The starting design is a 64-residue helical minibinder that sits against the endoribonuclease YbeY from Clostridia.

Target sequence: MIVIDSEYKLPLFEKVSQTAFEALELSGDCYVEVDFVSEGEIRALNKETRNVDKVTDVLSYPALYEIMPFTVSNYPYEYNSETKSVGLGSIVICEAVAKSQAEEYGHSEEREKAYLFLHGLLHLLGYDHIEDDDKKIMREKEEEILNRLGITRE

Starting design: LMRYILRAQILELRKEVVENFPDDKKVLDEYGKLMELFMSSKGTEEDNKKIIEQIEKLIDAMNQ

In silico complex, binder last:
């Protein structure tokens, strides 16, 4: 299962993560850190960690390389003995951009945040290849998971 | 913000450790200490300082 580590209660993200876990046929116990930041903060992160001085909607900070197929015994140093799970990394969302994008796309802010979270989660799991074929596979997985949740595509 | 900057640095260090030092006990030990500090961190300035110092120890071990 994938547990969300956040100072916020995120019940929709919990549903998204569990649906993704099942859809991707993962096994073992994992956790993912989720945080929400301002436009200025995410711009600073993007510049410092990606050398891109721009505001963005979501950033992912993986703890692992090449995690598919996922096996907990392959990650002894990333295993958290307090949670008894492997840390996948962190997802950082800019709420202001999510709100603006939701308005532009004509769906709820909650739906947009869920999409950004799912997008970030797939990146942590290794679905972030640059080539066009990899992007299509990632979008197909995103659509499959959202459809299982009954989230309207727009 | 410092946590995510550190996570990005630690991921690059992990890649070097796994690829270049898979059987180096000293390097692996310093990496393990780094991960314990990072995963137990509450994000305070004191915690971040300890993590940065441990990054330096890991880098020193890899250079020997």
């Amino acid at each position: 299962m994938i547990v969300i580590d956040s100072e916020y209660k995120l019940p929709l993200f919990e549903k998204v993560s569990q649906t993704a876990f099942e859809a991707l046929e993962l096994s073992g116990d994992c956790y993912v850190e989720v945080d929400f930041v301002s436009e200025g903060e995410i711009r600073a992160l993007n510049k410092e960690t990606r050398n891109v001085d721009k505001v963005t909607d979501v950033l992912s900070y993986p703890a692992l390389y090449e995690i598919m197929p996922f096996t907990v015994s392959n990650y002894p140093y990333e295993y958290n003995s307090e949670t008894k799970s492997v840390g996948l990394g962190s997802i950082v969302i800019c709420e202001a951009v999510a709100k603006s994008q939701a308005e532009e796309y004509g769906h709820s802010e909650e739906r947009e945040k869920a999409y950004l979270f799912l997008h970030g989660l797939l990146h942590l799991l290794g679905y972030d290849h640059i080539e066009d074929d990899d992007k299509k596979i990632m979008r197909e997985k995103e659509e499959e998971i959202l459809n299982r949740l009954g989230i309207t595509r727009e | 913000l410092m946590r995510y900057i550190l996570r990005a640095q630690i991921l690059e260090l992990r890649k070097e450790v796994v690829e270049n030092f898979p059987d180096d006990k000293k390097v692996l030990d310093e990496y393990g200490k780094l991960m314990e500090l990072f995963m137990s961190s509450k994000g305070t300035e004191e915690d971040n300082k300890k993590i940065i110092e441990q990054i330096e120890k890991l880098i020193d071990a890899m250079n020997q």

The binder's first helix lies across strands, a helix and a loop of the target. Its Arg3 and Arg7 form salt bridges with target Glu33, while Tyr4, Arg7 and Ala8 gather around target Tyr61. Farther along, binder Leu11 and Lys15 meet the target stretch from Pro62 to Tyr65, and binder Arg14 pairs with target Glu78. The second helix rests on the target loop from Tyr77 to Asn80. All structures and effects described here come from computation, not from experiment.

## Design 1: R3K and Y4V

Together, R3K and Y4V probably impair binding severely. In the starting design, binder Arg3 pairs with target Glu33, and binder Tyr4 hydrogen-bonds to target Asp35 while packing against Leu45, Tyr61, Ser90 and Val92. The mutant cannot be placed reliably on the target, so its contacts are unknown. Valine lacks tyrosine's reach and hydroxyl, a plausible cause, but the two mutations cannot be separated.

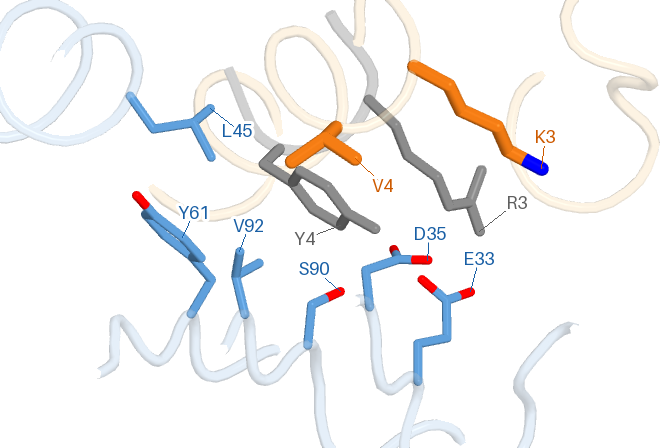
Y4V and R3K, with old side chains in gray, new ones in orange, and target Glu33, Asp35, Leu45, Tyr61, Ser90 and Val92 in blue. Dashes in these pictures mark polar contacts in a single prediction; only those that persist from model to model count as bonds in the text.

## Design 2: R7V and M39Y

The R7V and M39Y substitutions greatly reduce predicted affinity. Valine cannot reproduce binder Arg7's salt bridge to target Glu33 or its hydrogen bond to Ser90. Tyrosine introduces a rigid ring where flexible binder Met39 lies along target Glu78, Tyr79 and Asn80. Either change could be responsible, and no trustworthy model of the complex emerges.

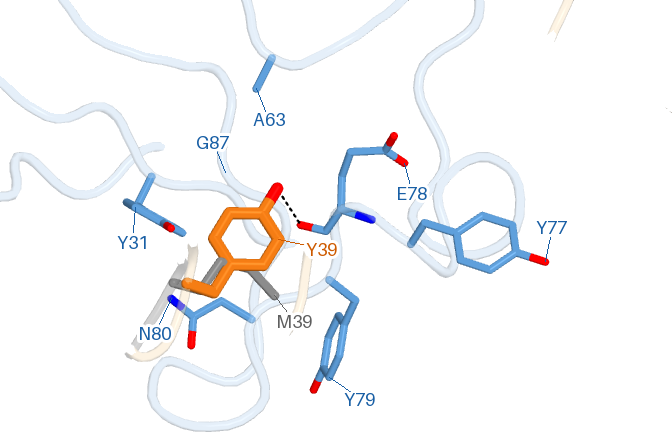
M39Y, with target residues including Tyr77, Glu78, Tyr79 and Asn80.

## Design 3: Y31T and M39V

Y31T with M39V is likely a wash. Binder Tyr31 packs against target Tyr77 and hydrogen-bonds to Glu78, whereas threonine only grazes Tyr77. Binder Val39 keeps target Asn80 alone of methionine's partners. Meanwhile, binder Arg14 shifts its packing from target Glu78 to Tyr77, and binder Leu11 loses target Leu64. The lost second-helix contacts appear to contribute little on balance.

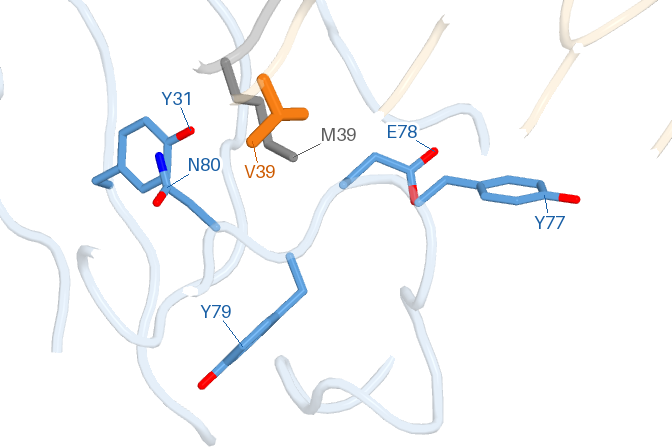
M39V beside the target loop from Tyr77 to Asn80.

## Design 4: R14Y

Introduced into the running best, still the starting design, R14Y produces no net change in predicted binding. The salt bridge and packing with target Glu78 give way to packing against Tyr65, and binder Leu11 loses target Leu64. The new aromatic contact may roughly repay the lost charge pair.

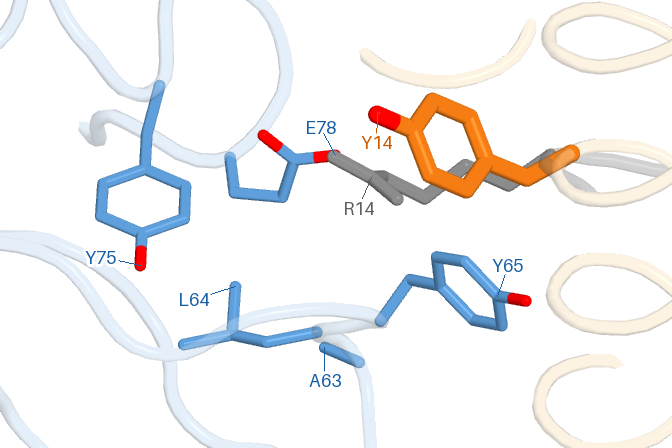
R14Y, with target residues including Leu64, Tyr65 and Glu78.

## Design 5: L1M

With L1M, predicted binding moves upward. At the binder's N-terminus, leucine touches Glu41 and Leu45 of the target helix, and methionine here retains only Leu45. These contacts do not explain the gain. L1M is carried forward into the new running best.

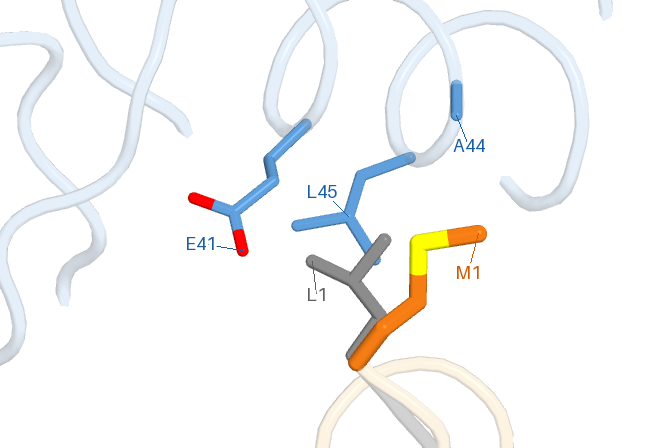
L1M beside target Glu41, Ala44 and Leu45.

## Design 6: R7Q and L11F

Binding after R7Q and L11F is predicted to be stronger. Binder Gln7 gives up arginine's salt bridge to target Glu33 and its contact with Gly89, but keeps the packing against Tyr61 and the hydrogen bond to Ser90. Binder Phe11 stays on target Pro62 and Ala63 and exchanges Leu64 for Tyr65. Binder Val18 and Glu19 now also pack against that tyrosine, with Glu19 adding a hydrogen bond.

This cluster around target Tyr65 may underlie the gain, although neither mutation can be credited alone. Both join L1M in the running best.

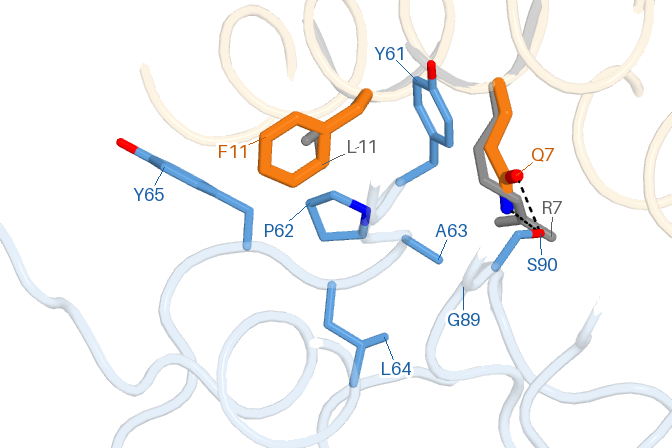
R7Q and L11F, with target Tyr61 through Tyr65, Gly89 and Ser90.

## Design 7: M35L

M35L probably impairs binding. Both side chains pack from the binder's second helix against target Tyr77, and binder Phe11 even gains target Leu64, so the contacts leave the loss unexplained. Unbranched methionine may simply conform better to the ring.

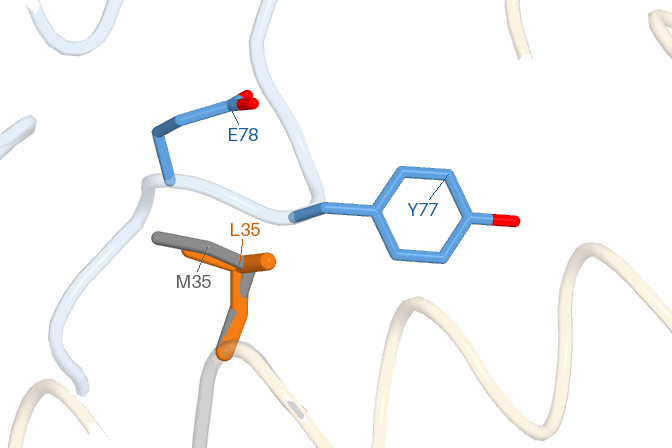
M35L beside target Tyr77 and Glu78.

## Design 8: Q7T

The Q7T substitution sharply reduces predicted affinity. Binder Thr7 still touches target Tyr61, but the hydrogen bond to target Ser90 disappears. Threonine is polar, yet short and branched near the backbone, so it probably cannot span the gap. It also favors a helix less than glutamine does.

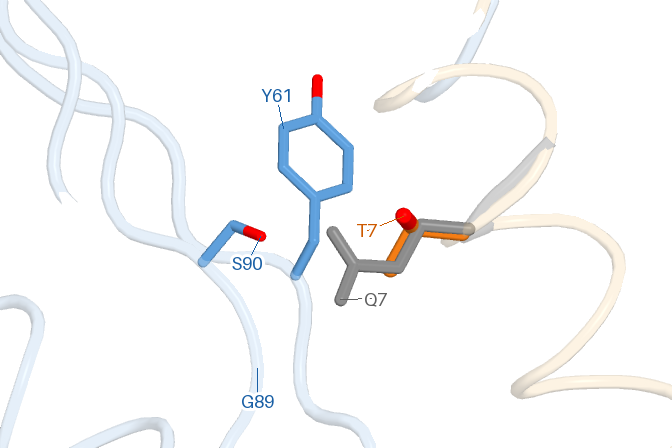
Q7T with target Tyr61, Gly89 and Ser90.

## Design 9: Y4I and I5E

Y4I with I5E is likely a setback. Binder Ile4 preserves hydrophobic contact with target Leu45, Tyr61 and Val92, but loses Ser90 and Asp35, including the hydrogen bond to the latter. At binder position 5, packing against target Glu48 is replaced by a close approach of two negative charges. The missing bond and the repulsion could each contribute.

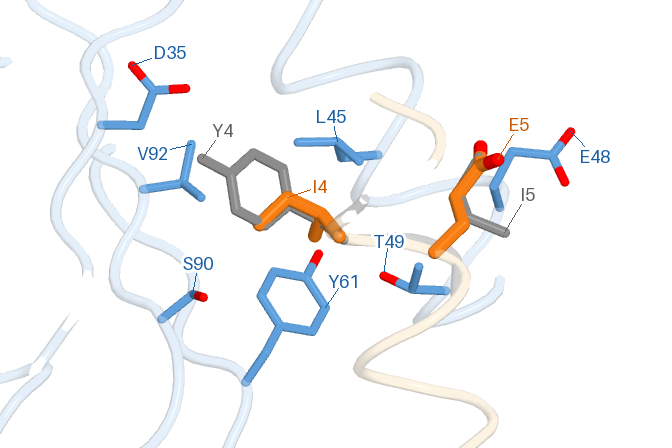
Y4I and I5E, with target residues including Asp35, Leu45, Glu48 and Tyr61.

## Design 10: F11Y

Introduced into the running best, F11Y leaves computed binding about the same. Binder Tyr11 loses target Ala63 but still lies against Pro62 and Tyr65. The shared aromatic ring seems to be what counts, with the hydroxyl adding no evident benefit. Phenylalanine stays.

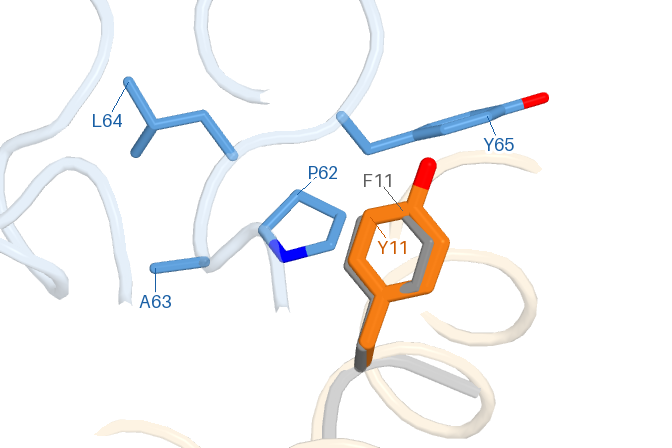
F11Y with target Pro62, Ala63, Leu64 and Tyr65.

## Design 11: Q7N

For Q7N, the predicted direction of binding is downward. Asparagine carries glutamine's amide on a chain one carbon shorter. It still packs against target Tyr61, but hydrogen-bonds to that residue's backbone instead of to Ser90. Binder Tyr31 gains packing against target Glu78, without rescuing the design. As with threonine, reach appears to matter.

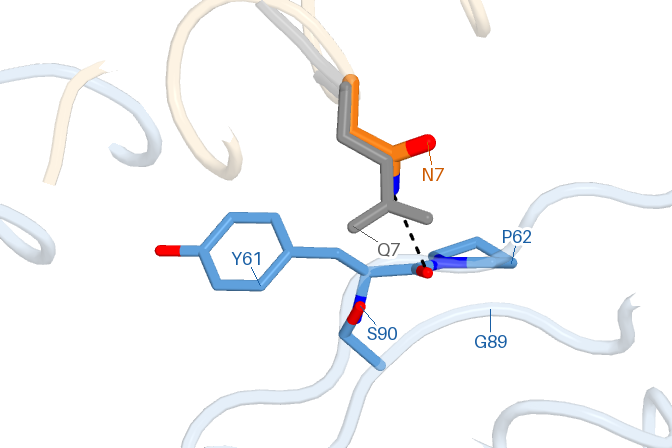
Q7N with target Tyr61, Pro62, Gly89 and Ser90.

## Design 12: F11K

Binding after F11K is expected to be much weaker. Binder Lys11 touches target Pro62 and Tyr65, just as tyrosine does at this position. However, binder Val18 and Glu19 lose their hold on target Tyr65, hydrogen bond included. Those contacts are also absent with the original leucine, which suggests that an aromatic ring at position 11 organizes the surrounding cluster.

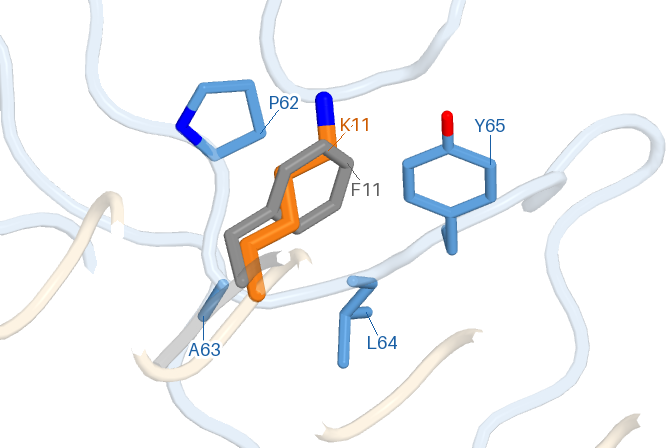
F11K beside target Pro62 through Tyr65.

## Design 13: M1S

M1S probably makes no difference to binding. In the running best, binder Met1 lies against target Glu41, Ala44 and Leu45, whereas serine scarcely reaches Leu45. Packing at this terminus thus seems dispensable, which argues against it as the reason for the earlier gain from L1M. Methionine is retained.

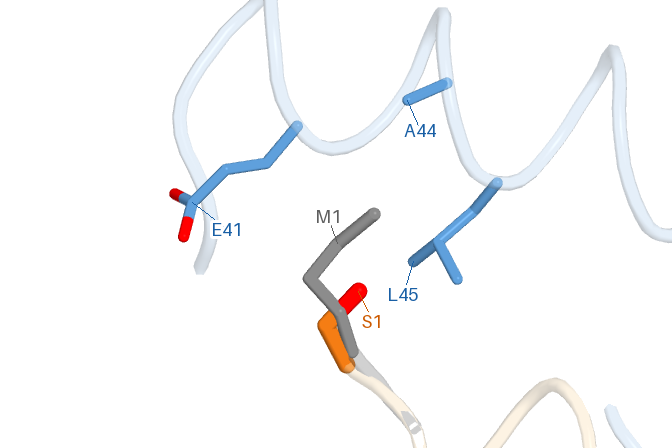
M1S beside target Glu41, Ala44 and Leu45.

## Design 14: Y4H and I55M

The Y4H and I55M substitutions are together neutral for predicted affinity. Binder His4 keeps the hydrogen bond to target Asp35 and the packing against Leu45, Tyr61 and Val92. It also hydrogen-bonds to target Ser90, while binder Gln7 loses that bond and touches target Ala63. Position 55, in the binder's third helix, makes no lasting target contact before or after. Histidine, another polar ring, apparently can stand in for tyrosine, but neither mutation is kept.

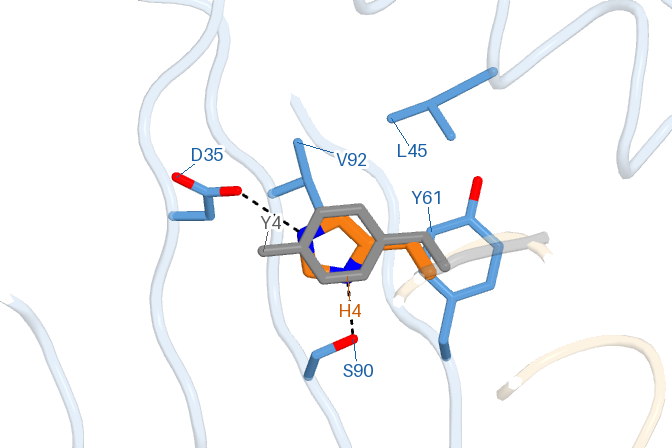
Y4H with target Asp35, Leu45, Tyr61, Ser90 and Val92.

## Design 15: R14K

R14K is likely an improvement. Binder Lys14 preserves the salt bridge and packing with target Glu78 and adds packing against Tyr65. Nearby, binder Phe11 gains target Leu64, while binder Glu19 stops packing against target Tyr65 but keeps its hydrogen bond. Arginine engages Glu78 and tyrosine engages Tyr65, so lysine may benefit from reaching both target residues. R14K enters the running best.

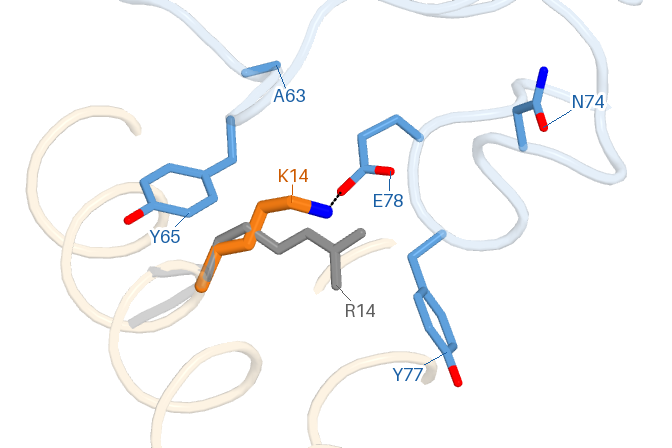
R14K, with target residues including Tyr65, Tyr77 and Glu78.

## Design 16: Q7N and G32A

Introduced into the running best, Q7N and G32A produce a loss in predicted binding. Binder Asn7 trades the hydrogen bond to target Ser90 for bonds to the backbone of Tyr61 and Pro62, and binder Lys14 gains one to the backbone of target Ala63. Binder Ala32 rests on target Tyr77, which glycine only brushes, but binder Leu28 loses that ring. Since Q7N is unfavorable alone, it may account for this loss, leaving the effect of G32A uncertain.

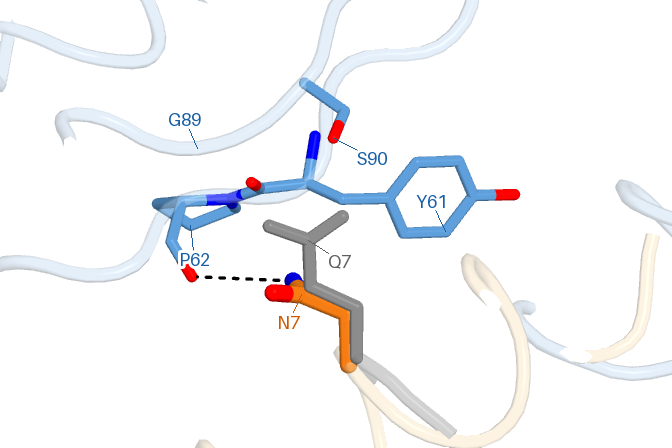
Q7N beside target Tyr61, Pro62, Gly89 and Ser90.

## The final design

Design 15 is the best overall. It carries L1M, R7Q, L11F and R14K, has a confidently modelled interface, and is predicted to bind far better than the starting design.

Final sequence: MMRYILQAQIFELKKEVVENFPDDKKVLDEYGKLMELFMSSKGTEEDNKKIIEQIEKLIDAMNQ

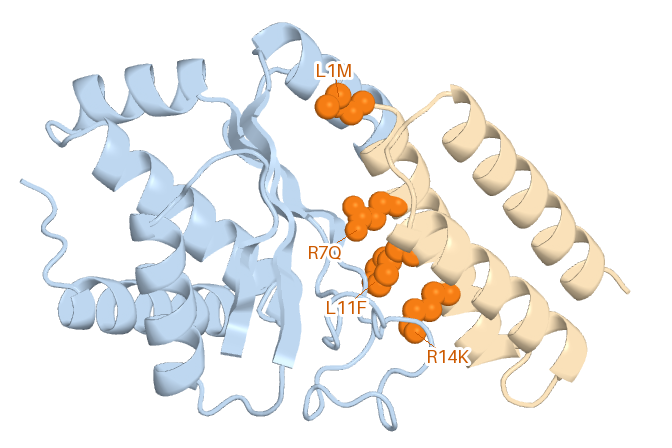
The whole final complex, with the target in pale blue, the binder in pale orange and side chains that differ from the start as orange spheres.

## What this target wants from a binder

The predictions favor an interface carried mainly by positions 4, 7, 11 and 14 of the binder's first helix. Position 4 suits a hydrogen-bonding ring, tyrosine or apparently histidine, that reaches target Asp35 while covering Leu45, Tyr61 and Val92. Position 7 suits a polar side chain long enough to reach target Ser90, such as glutamine. Position 11 suits an aromatic ring against target Pro62 and Tyr65, supported by binder Val18 and Glu19. At position 14, lysine does best, spanning target Tyr65 and Glu78.

On the second helix, the predictions prefer methionine to leucine at position 35, against target Tyr77. Positions 31 and 39 tolerate smaller residues, and at the N-terminus methionine and serine fare alike.

The clearest choices to avoid are short side chains at position 7 and lysine at position 11. Paired mutations also suggest, less certainly, avoiding aliphatic residues at position 4 and a negative charge at position 5, beside target Glu48.